# Tuning a helical minibinder against a PadR family transcriptional regulator

The starting design is a 74-residue minibinder that lays its third helix against the target, a PadR family transcriptional regulator from Actinomycetes.

Target sequence: MAPTHDPQLLKGVLSLLLLRLLAERESYGYEVVQRLRELGLTDISEGSVYPALARLEREGRLHGRLVASRSGPARKYYRPTPAGDQALAQGTESWLSLAAVVHPVLVRRLPDPPTADPATAGPPRATPPTVTPPTATEDTGR

Starting design: SKELNAMKKELKALRKLFAKNKSLAKSVEKAAVKLAKKFEAYIARQGGKMSEEAENFKDSLEALQEKVADALEQ

This is the structural model for those sequences.
């Protein structure tokens, strides 16, 4: 089975997801990996998450602290800083704006292939317009 | 470096051992503590400087230690 998530696509939103999860509840790195997998990112690797957490801390968006353990090594817990909270709010708005454009484009039906049985083919969308509208689109009208 | 490469090989072996045998969590935890001390000494001899390779090793070791801590606490 293909991975649930393209690593390149995930790379663009991983920091945002980390900030969101840590804003909901502080966690240590391995717990964050588990939380991401429980959300459905089952292929997410420790090798992706731990460096992203470290980078967010270096950038001042997360604060990390060591918490002692009675039975083993200390764990490093993270929580957002005020700068992290701002990055989360701004990143969430930016992502939702992009998703609102991308989602409808991706979910609409593709035109039927030209070799499909005409009786079962949908409207002939892929063929009829021989016009080349991109020289003028509603977006720029200019 | 050959010293870091040896530690990476040791970490890989501990990761495999724990993945196959969760009941060995205590043994793996003790070995990971020794490996962490070895790594700290290595970094101290480097003047505290960490290459990207060393940072990746630190992250992987931290991940193992946290997984093992979870197993010991259930």
């Amino acid at each position: 089975m293909a991975p649930t998530h393209d690593p390149q696509l995930l790379k663009g939103v991983l920091s945002l997801l980390l900030l969101r999860l840590l804003a909901e509840r502080e966690s240590y790195g391995y717990e964050v990996v588990q939380r991401l997998r429980e959300l459905g990112l089952t292929d997410i690797s420790e090798g992706s998450v731990y460096p992203a957490l470290a980078r967010l801390e270096r950038e001042g968006r997360l604060h990390g602290r060591l918490v002692a353990s009675r039975s083993g090594p200390a764990r490093k817990y993270y929580r957002p800083t005020p700068a992290g909270d701002q990055a989360l709010a701004q990143g969430t708005e930016s992502w939702l704006s992009l998703a609102a454009v991308v989602h409808p484009v991706l979910v609409r039906r593709l035109p039927d292939p030209p070799t499909a049985d005409p009786a079962t083919a949908g409207p002939p969308r892929a063929t009829p317009p021989t016009v080349t509208p991109p020289t003028a689109t509603e977006d720029t009208g200019r | 470096s050959k010293e870091l490469n040896a530690m990476k090989k040791e970490l890989k072996a501990l990761r495999k051992l724990f993945a196959k045998n969760k009941s060995l969590a205590k043994s793996v935890e003790k070995a990971a503590v020794k490996l962490a001390k070895k790594f700290e000494a290595y970094i101290a001899r480097q003047g505290g400087k960490m290459s990207e390779e060393a940072e990746n090793f630190k992250d992987s070791l931290e991940a193992l230690q946290e997984k093992v801590a979870d197993a010991l606490e259930q």

At one end of that helix, binder D59, E62 and A63 gather around target Y50. In the middle, binder E66 hydrogen-bonds to target Y50 and the backbone of target G29, Y30 and K76, while binder K67 pairs with target E46. Farther along, binder D70 and E73 form salt bridges with target R75. From helix 2, binder E29 leans on the target loop at G72 and P73.

All structures and binding outcomes here are computed, not measured. Each mutant is compared with the parent sequence, meaning the best design so far, and substitutions are always in the binder.

## E62→Y and E73→Y

Binder E62 rests on target Y50, and E73 bonds with target S69 and R75. Put simply, the two tyrosines are predicted to make this binder stick less tightly.

Y62 still meets target Y50, while Y73 lies along target S71, G72 and P73. Trading a salt bridge and hydrogen bond for loop packing may be the cost, though neither substitution is tested alone.

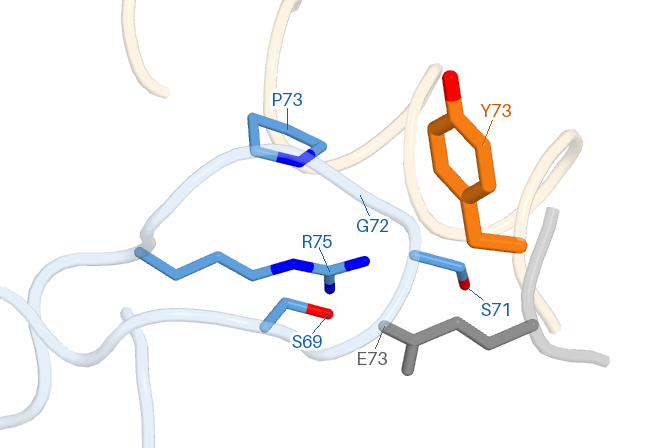
E73→Y beside target S69, S71, P73 and R75, with the old side chain gray, the new one orange and target residues blue. Here and below, any dashes link polar atoms that lie close in one sampled model; the text goes by what most predictions agree on, which may be fewer bonds.

## Q65→V and E73→D

Binder Q65 touches target P73, and E73 reaches target S69 and R75. These substitutions, applied together, yield a tighter predicted binder, which becomes the parent sequence.

V65 stays on target P73, D73 keeps only the salt bridge, and binder D70 gains contact with target Y30. Valine may suit the nonpolar proline ring, but either substitution could be responsible.

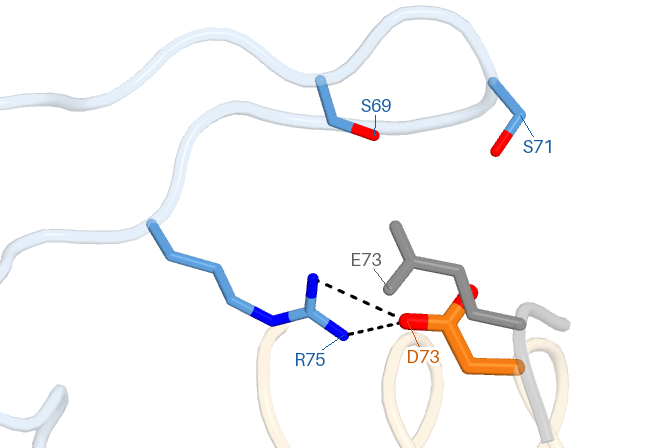
E73→D with target S69, S71 and R75.

## E62→D and E66→Q

Both glutamates touch target Y50, and E66 also hydrogen-bonds to the target backbone. With this pair, predicted binding suffers badly.

The mutant has no reliable placement. Backbone NH groups suit a carboxylate, so neutralizing E66 is a plausible cause, although shortening E62 could also matter.

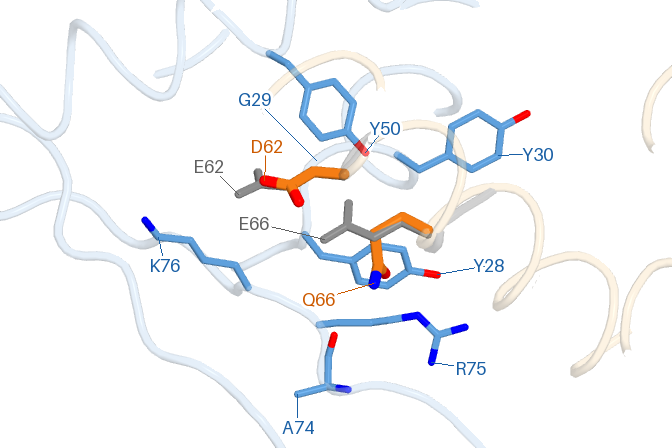
E66→Q and E62→D overlaid on the parent's pose, near target Y28, G29, Y30 and Y50.

## A63→F, A69→T and D70→I

Binder A63 sits against target E46 and Y50, A69 makes a backbone hydrogen bond to target R75, and D70 engages target Y28, Y30 and R75. The modelled grip of this mutant loosens sharply.

Its binding geometry is uncertain. Isoleucine cannot reproduce the hydrogen bond and salt bridge of D70, making it a reasonable suspect among the three.

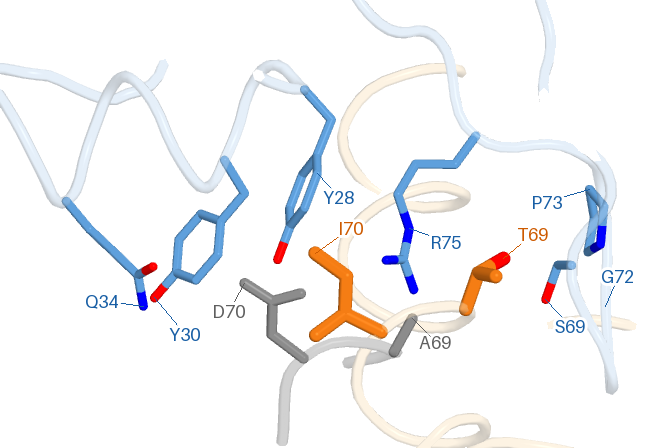
D70→I and A69→T near target Y28, Y30, P73 and R75.

## E62→V, A63→L and E66→N

All three original residues contact target Y50, with E66 also reaching the target backbone. After these substitutions, the binder is expected to show a large loss in affinity.

No dependable pose emerges. Asparagine is shorter than glutamate and uncharged, so it probably cannot sustain the E66 hydrogen bonds.

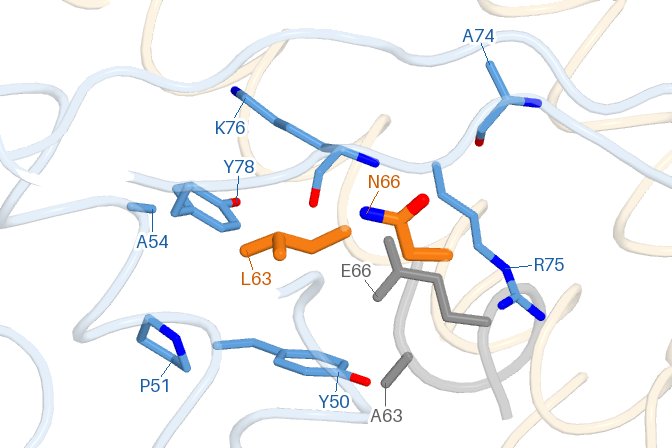
E66→N and A63→L near target Y50, R75, K76 and Y78.

## D59→W, A63→I and K67→R

Binder D59 lies on target Y50 and P51, A63 on target E46 and Y50, and K67 between target Y30 and E46. Put simply, this trio makes the binder stick far less tightly in the prediction.

There are no trustworthy contacts to explain why. Arginine preserves the positive charge, so side-chain shape may be involved.

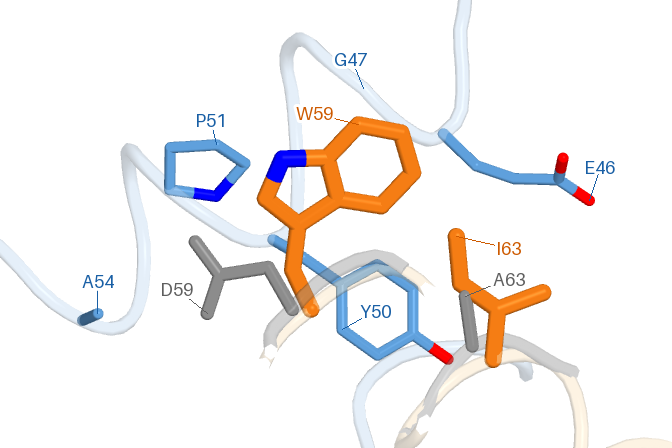
D59→W and A63→I with target E46, Y50, P51 and A54.

## E55→W and K67→F

Binder E55 only grazes target R58, while K67 rests on target Y30 and pairs with target E46. The two aromatics yield a much looser computed binder.

The mutant cannot be placed with confidence. Both substitutions put a bulky ring where a charge faced an opposite one on the target, which may be a poor exchange.

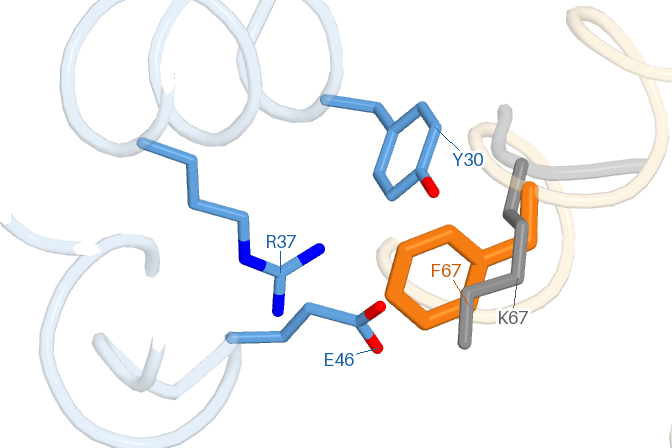
K67→F overlaid on the parent's pose, beside target Y30, R37 and E46.

## E66→L, K67→M and D70→L

These charged binder residues surround target Y30, bonding to the target's backbone and its Y28, E46, Y50 and R75. When all three turn hydrophobic, predicted binding suffers heavily.

No convincing complex results. The likely lesson is that this patch, despite its tyrosines, needs polar partners.

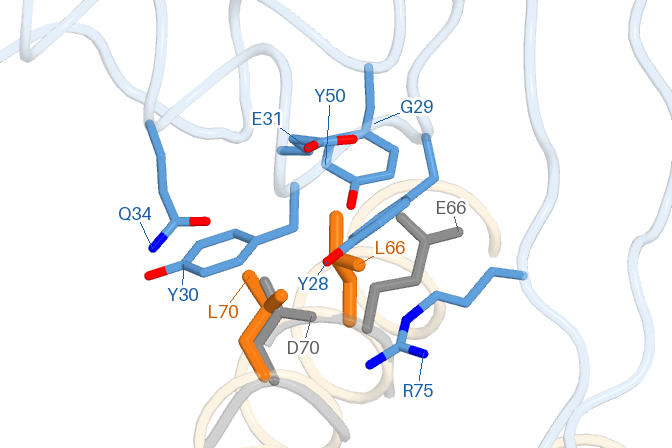
E66→L and D70→L overlaid on the parent's pose, among target Y28, Y30, Y50 and R75.

## V33→Q, K67→A and D73→E

Binder V33 touches target P73, K67 contacts target Y30 and E46, and D73 pairs with target R75. The predicted grip of this mutant loosens greatly.

Q33 makes no lasting contact, and A67 keeps target Y30 while binder R15 takes over the salt bridge to target E46. E73 regains target S69, but binder E66 loses its packing against target Y50. Reduced packing seems a likelier cause than the restored glutamate.

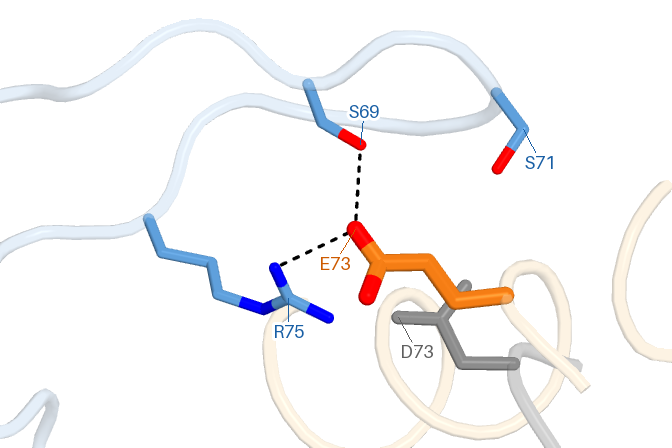
D73→E beside target S69, S71 and R75.

## E29→Q and E62→S

Binder E29 leans on target P73, and E62 on target Y50. After this pair, the binder shows a steep drop in computed affinity.

Q29 keeps its contact, but S62 hardly reaches the tyrosine, and binder E66 loses its hydrogen bond to target K76. Serine may simply be too short to cover target Y50.

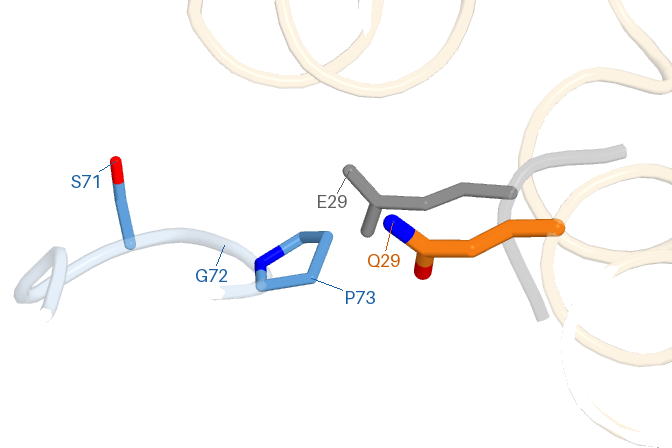
E29→Q next to target S71, G72 and P73.

## E29→T, E62→V and D73→Y

The three acidic residues meet target P73, Y50 and R75, respectively. In short, replacing them is predicted to make the binder stick much less tightly.

The pose is too uncertain to read. Tyrosine cannot form the salt bridge to target R75, which may contribute, but it again arrives alongside a substitution at binder position 62.

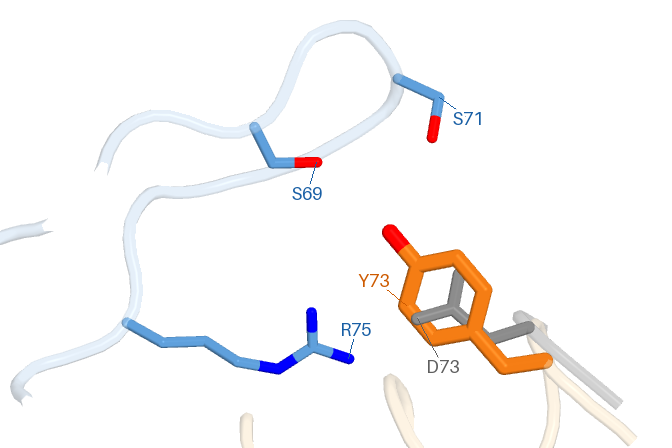
D73→Y overlaid on the parent's pose, near target S69, S71 and R75.

## D59→F and A63→Y

Binder D59 contacts target Y50 and P51, and the small A63 contacts target E46 and Y50. These substitutions yield a tighter predicted binder, and both are carried into the parent sequence.

F59 extends to target A54, Y63 adds target Y30 and V33, and binder E55 forms a salt bridge with target R58. The rings presumably cover enough nonpolar surface to outweigh several lost contacts, including the salt bridge from binder K67 to target E46. Their individual shares are unknown.

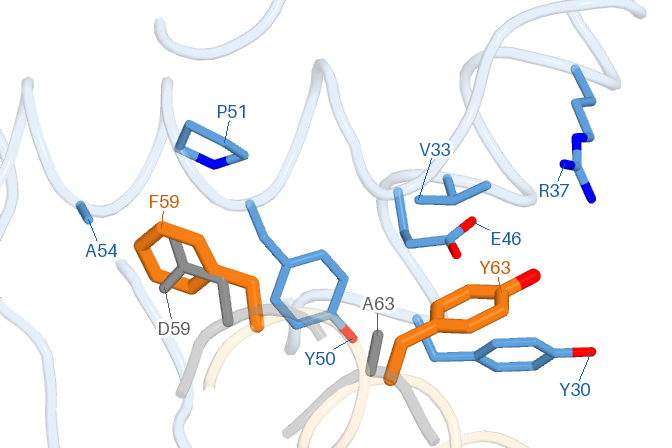
A63→Y and D59→F with target Y30, V33, E46, Y50, P51 and A54.

## F59→L and D70→K

Binder F59 covers target Y50, P51 and A54, while D70 hydrogen-bonds to target Y28 and touches target Y30. With these substitutions, modelled binding suffers severely.

L59 retains the same partners, but K70 loses the hydrogen bond. Binder Y63 also loses target V33, and binder A69 its bond to target R75. A positive charge near that arginine is plausibly the larger problem.

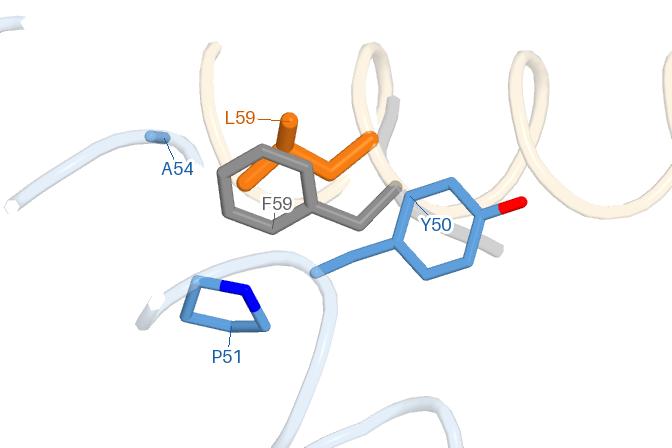
F59→L against target Y50, P51 and A54.

## E29→M, V65→Q and D73→E

Binder E29 and V65 both touch target P73, and D73 pairs with target R75. The predicted grip tightens, and this mutant becomes the parent sequence.

M29 covers target G72 and P73, and Q65 stays on the proline. E73 keeps its salt bridge, hydrogen-bonds to target S69 and S71, and lies against target R70. Positions 65 and 73 are back to their starting residues, so their preferences may depend on context. Methionine packing and glutamate's longer reach could both help hold the loop.

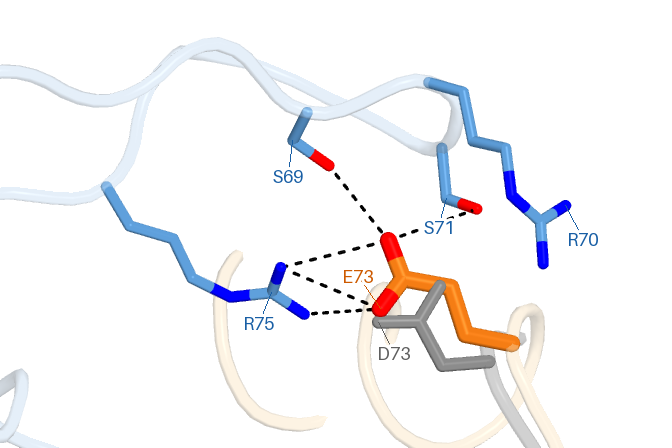
D73→E with target S69, R70, S71 and R75.

## M7→L and A69→G

Binder M7, in helix 1, has no consistent target contact, and A69 touches target S71. After these substitutions, predicted affinity is roughly level with the parent sequence, which is retained.

L7 also stays off the interface, and G69 only brushes target S71 and R75. The alanine methyl group apparently contributes little.

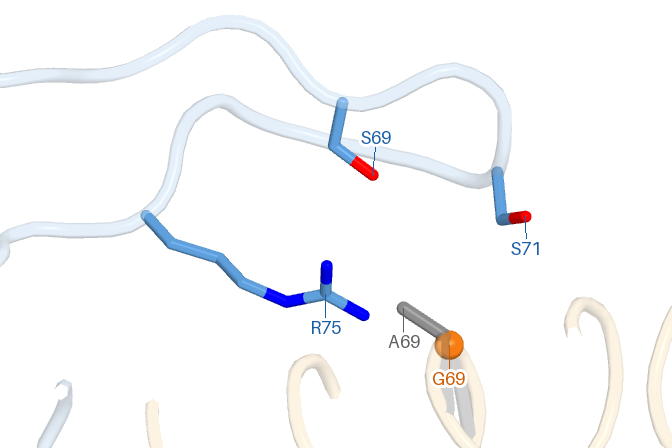
A69→G near target S69, S71 and R75.

## Y63→M, L72→N and E73→D

Binder Y63 spans target Y30, V33, E46 and Y50, L72 touches target S71, and E73 holds the same loop and target R75. Put simply, the modelled mutant sticks far less tightly.

M63 loses target Y30 and V33, N72 scarcely reaches target S71, and D73 gives up target S69 and R70. Since aspartate at 73 appears in an earlier improvement, lost packing at 63 or 72 is the more likely cause.

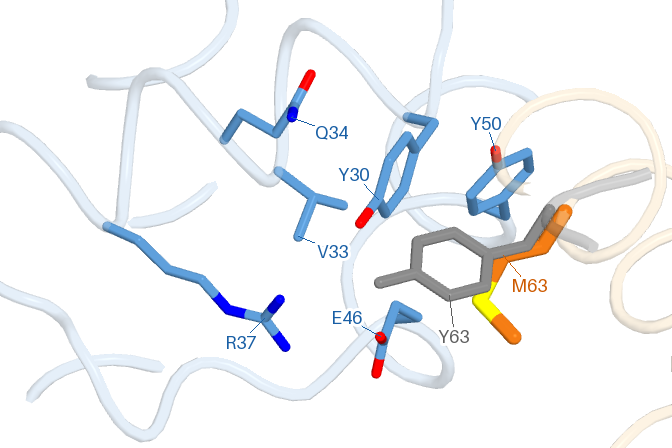
Y63→M among target Y30, V33, E46 and Y50.

## Y63→N, E66→M and E73→D

Binder Y63 and E66 both engage target Y30 and Y50, while E73 bonds with target S69, S71 and R75. Applied together, these substitutions yield a far looser predicted binder.

The binder adopts a different pose, with N63 bonding to the backbone of target A74, M66 against target Y50 and Y78, and D73 pairing with target R55 and R58. Removing both the ring and the central carboxylate probably leaves too little to hold the original arrangement.

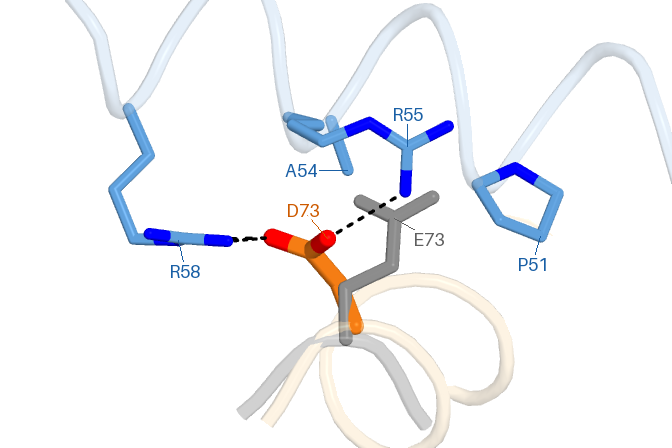
E73→D with the parent overlaid on the mutant's pose, near target P51, A54, R55 and R58.

## The resulting design and what this target wants

The best design overall is the E29→M, V65→Q and D73→E mutant: SKELNAMKKELKALRKLFAKNKSLAKSVMKAAVKLAKKFEAYIARQGGKMSEEAENFKFSLEYLQEKVADALEQ

Its net differences from the start are E29→M, D59→F and A63→Y. It is predicted to bind far better, with a confidently modelled interface.

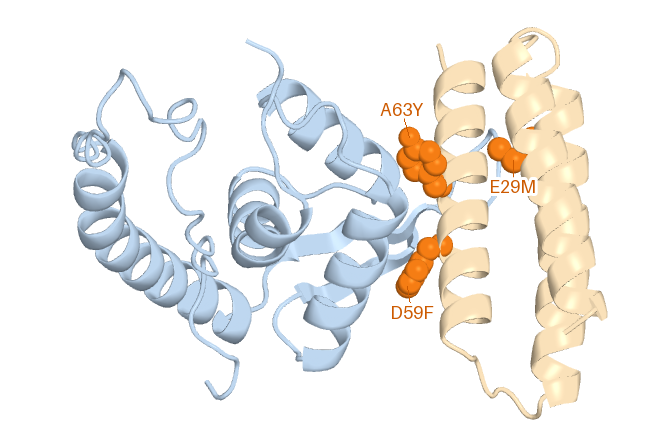
The whole final complex, with the target pale blue, the binder pale orange and side chains that differ from the start as orange spheres.

The predictions favor aromatic residues at binder positions 59 and 63, covering target Y50 and reaching its neighbors P51, A54, Y30 and V33. Farther along helix 3, they favor acids: E66 for the target backbone at Y30, D70 for target Y28 and R75, and a carboxylate at 73 for target R75, with glutamate also reaching target S69. On helix 2, binder M29 and V33 offer nonpolar surface to target P73.

They also favor keeping binder E62 and K67, since every mutant replacing either fares worse, whereas positions 7 and 69 tolerate leucine and glycine. The things to avoid are neutralizing E66, putting a hydrophobic or positive residue at 70, placing tyrosine at 73, and giving up the ring at 63. Every mutant combines substitutions, so these single-position preferences remain inferences.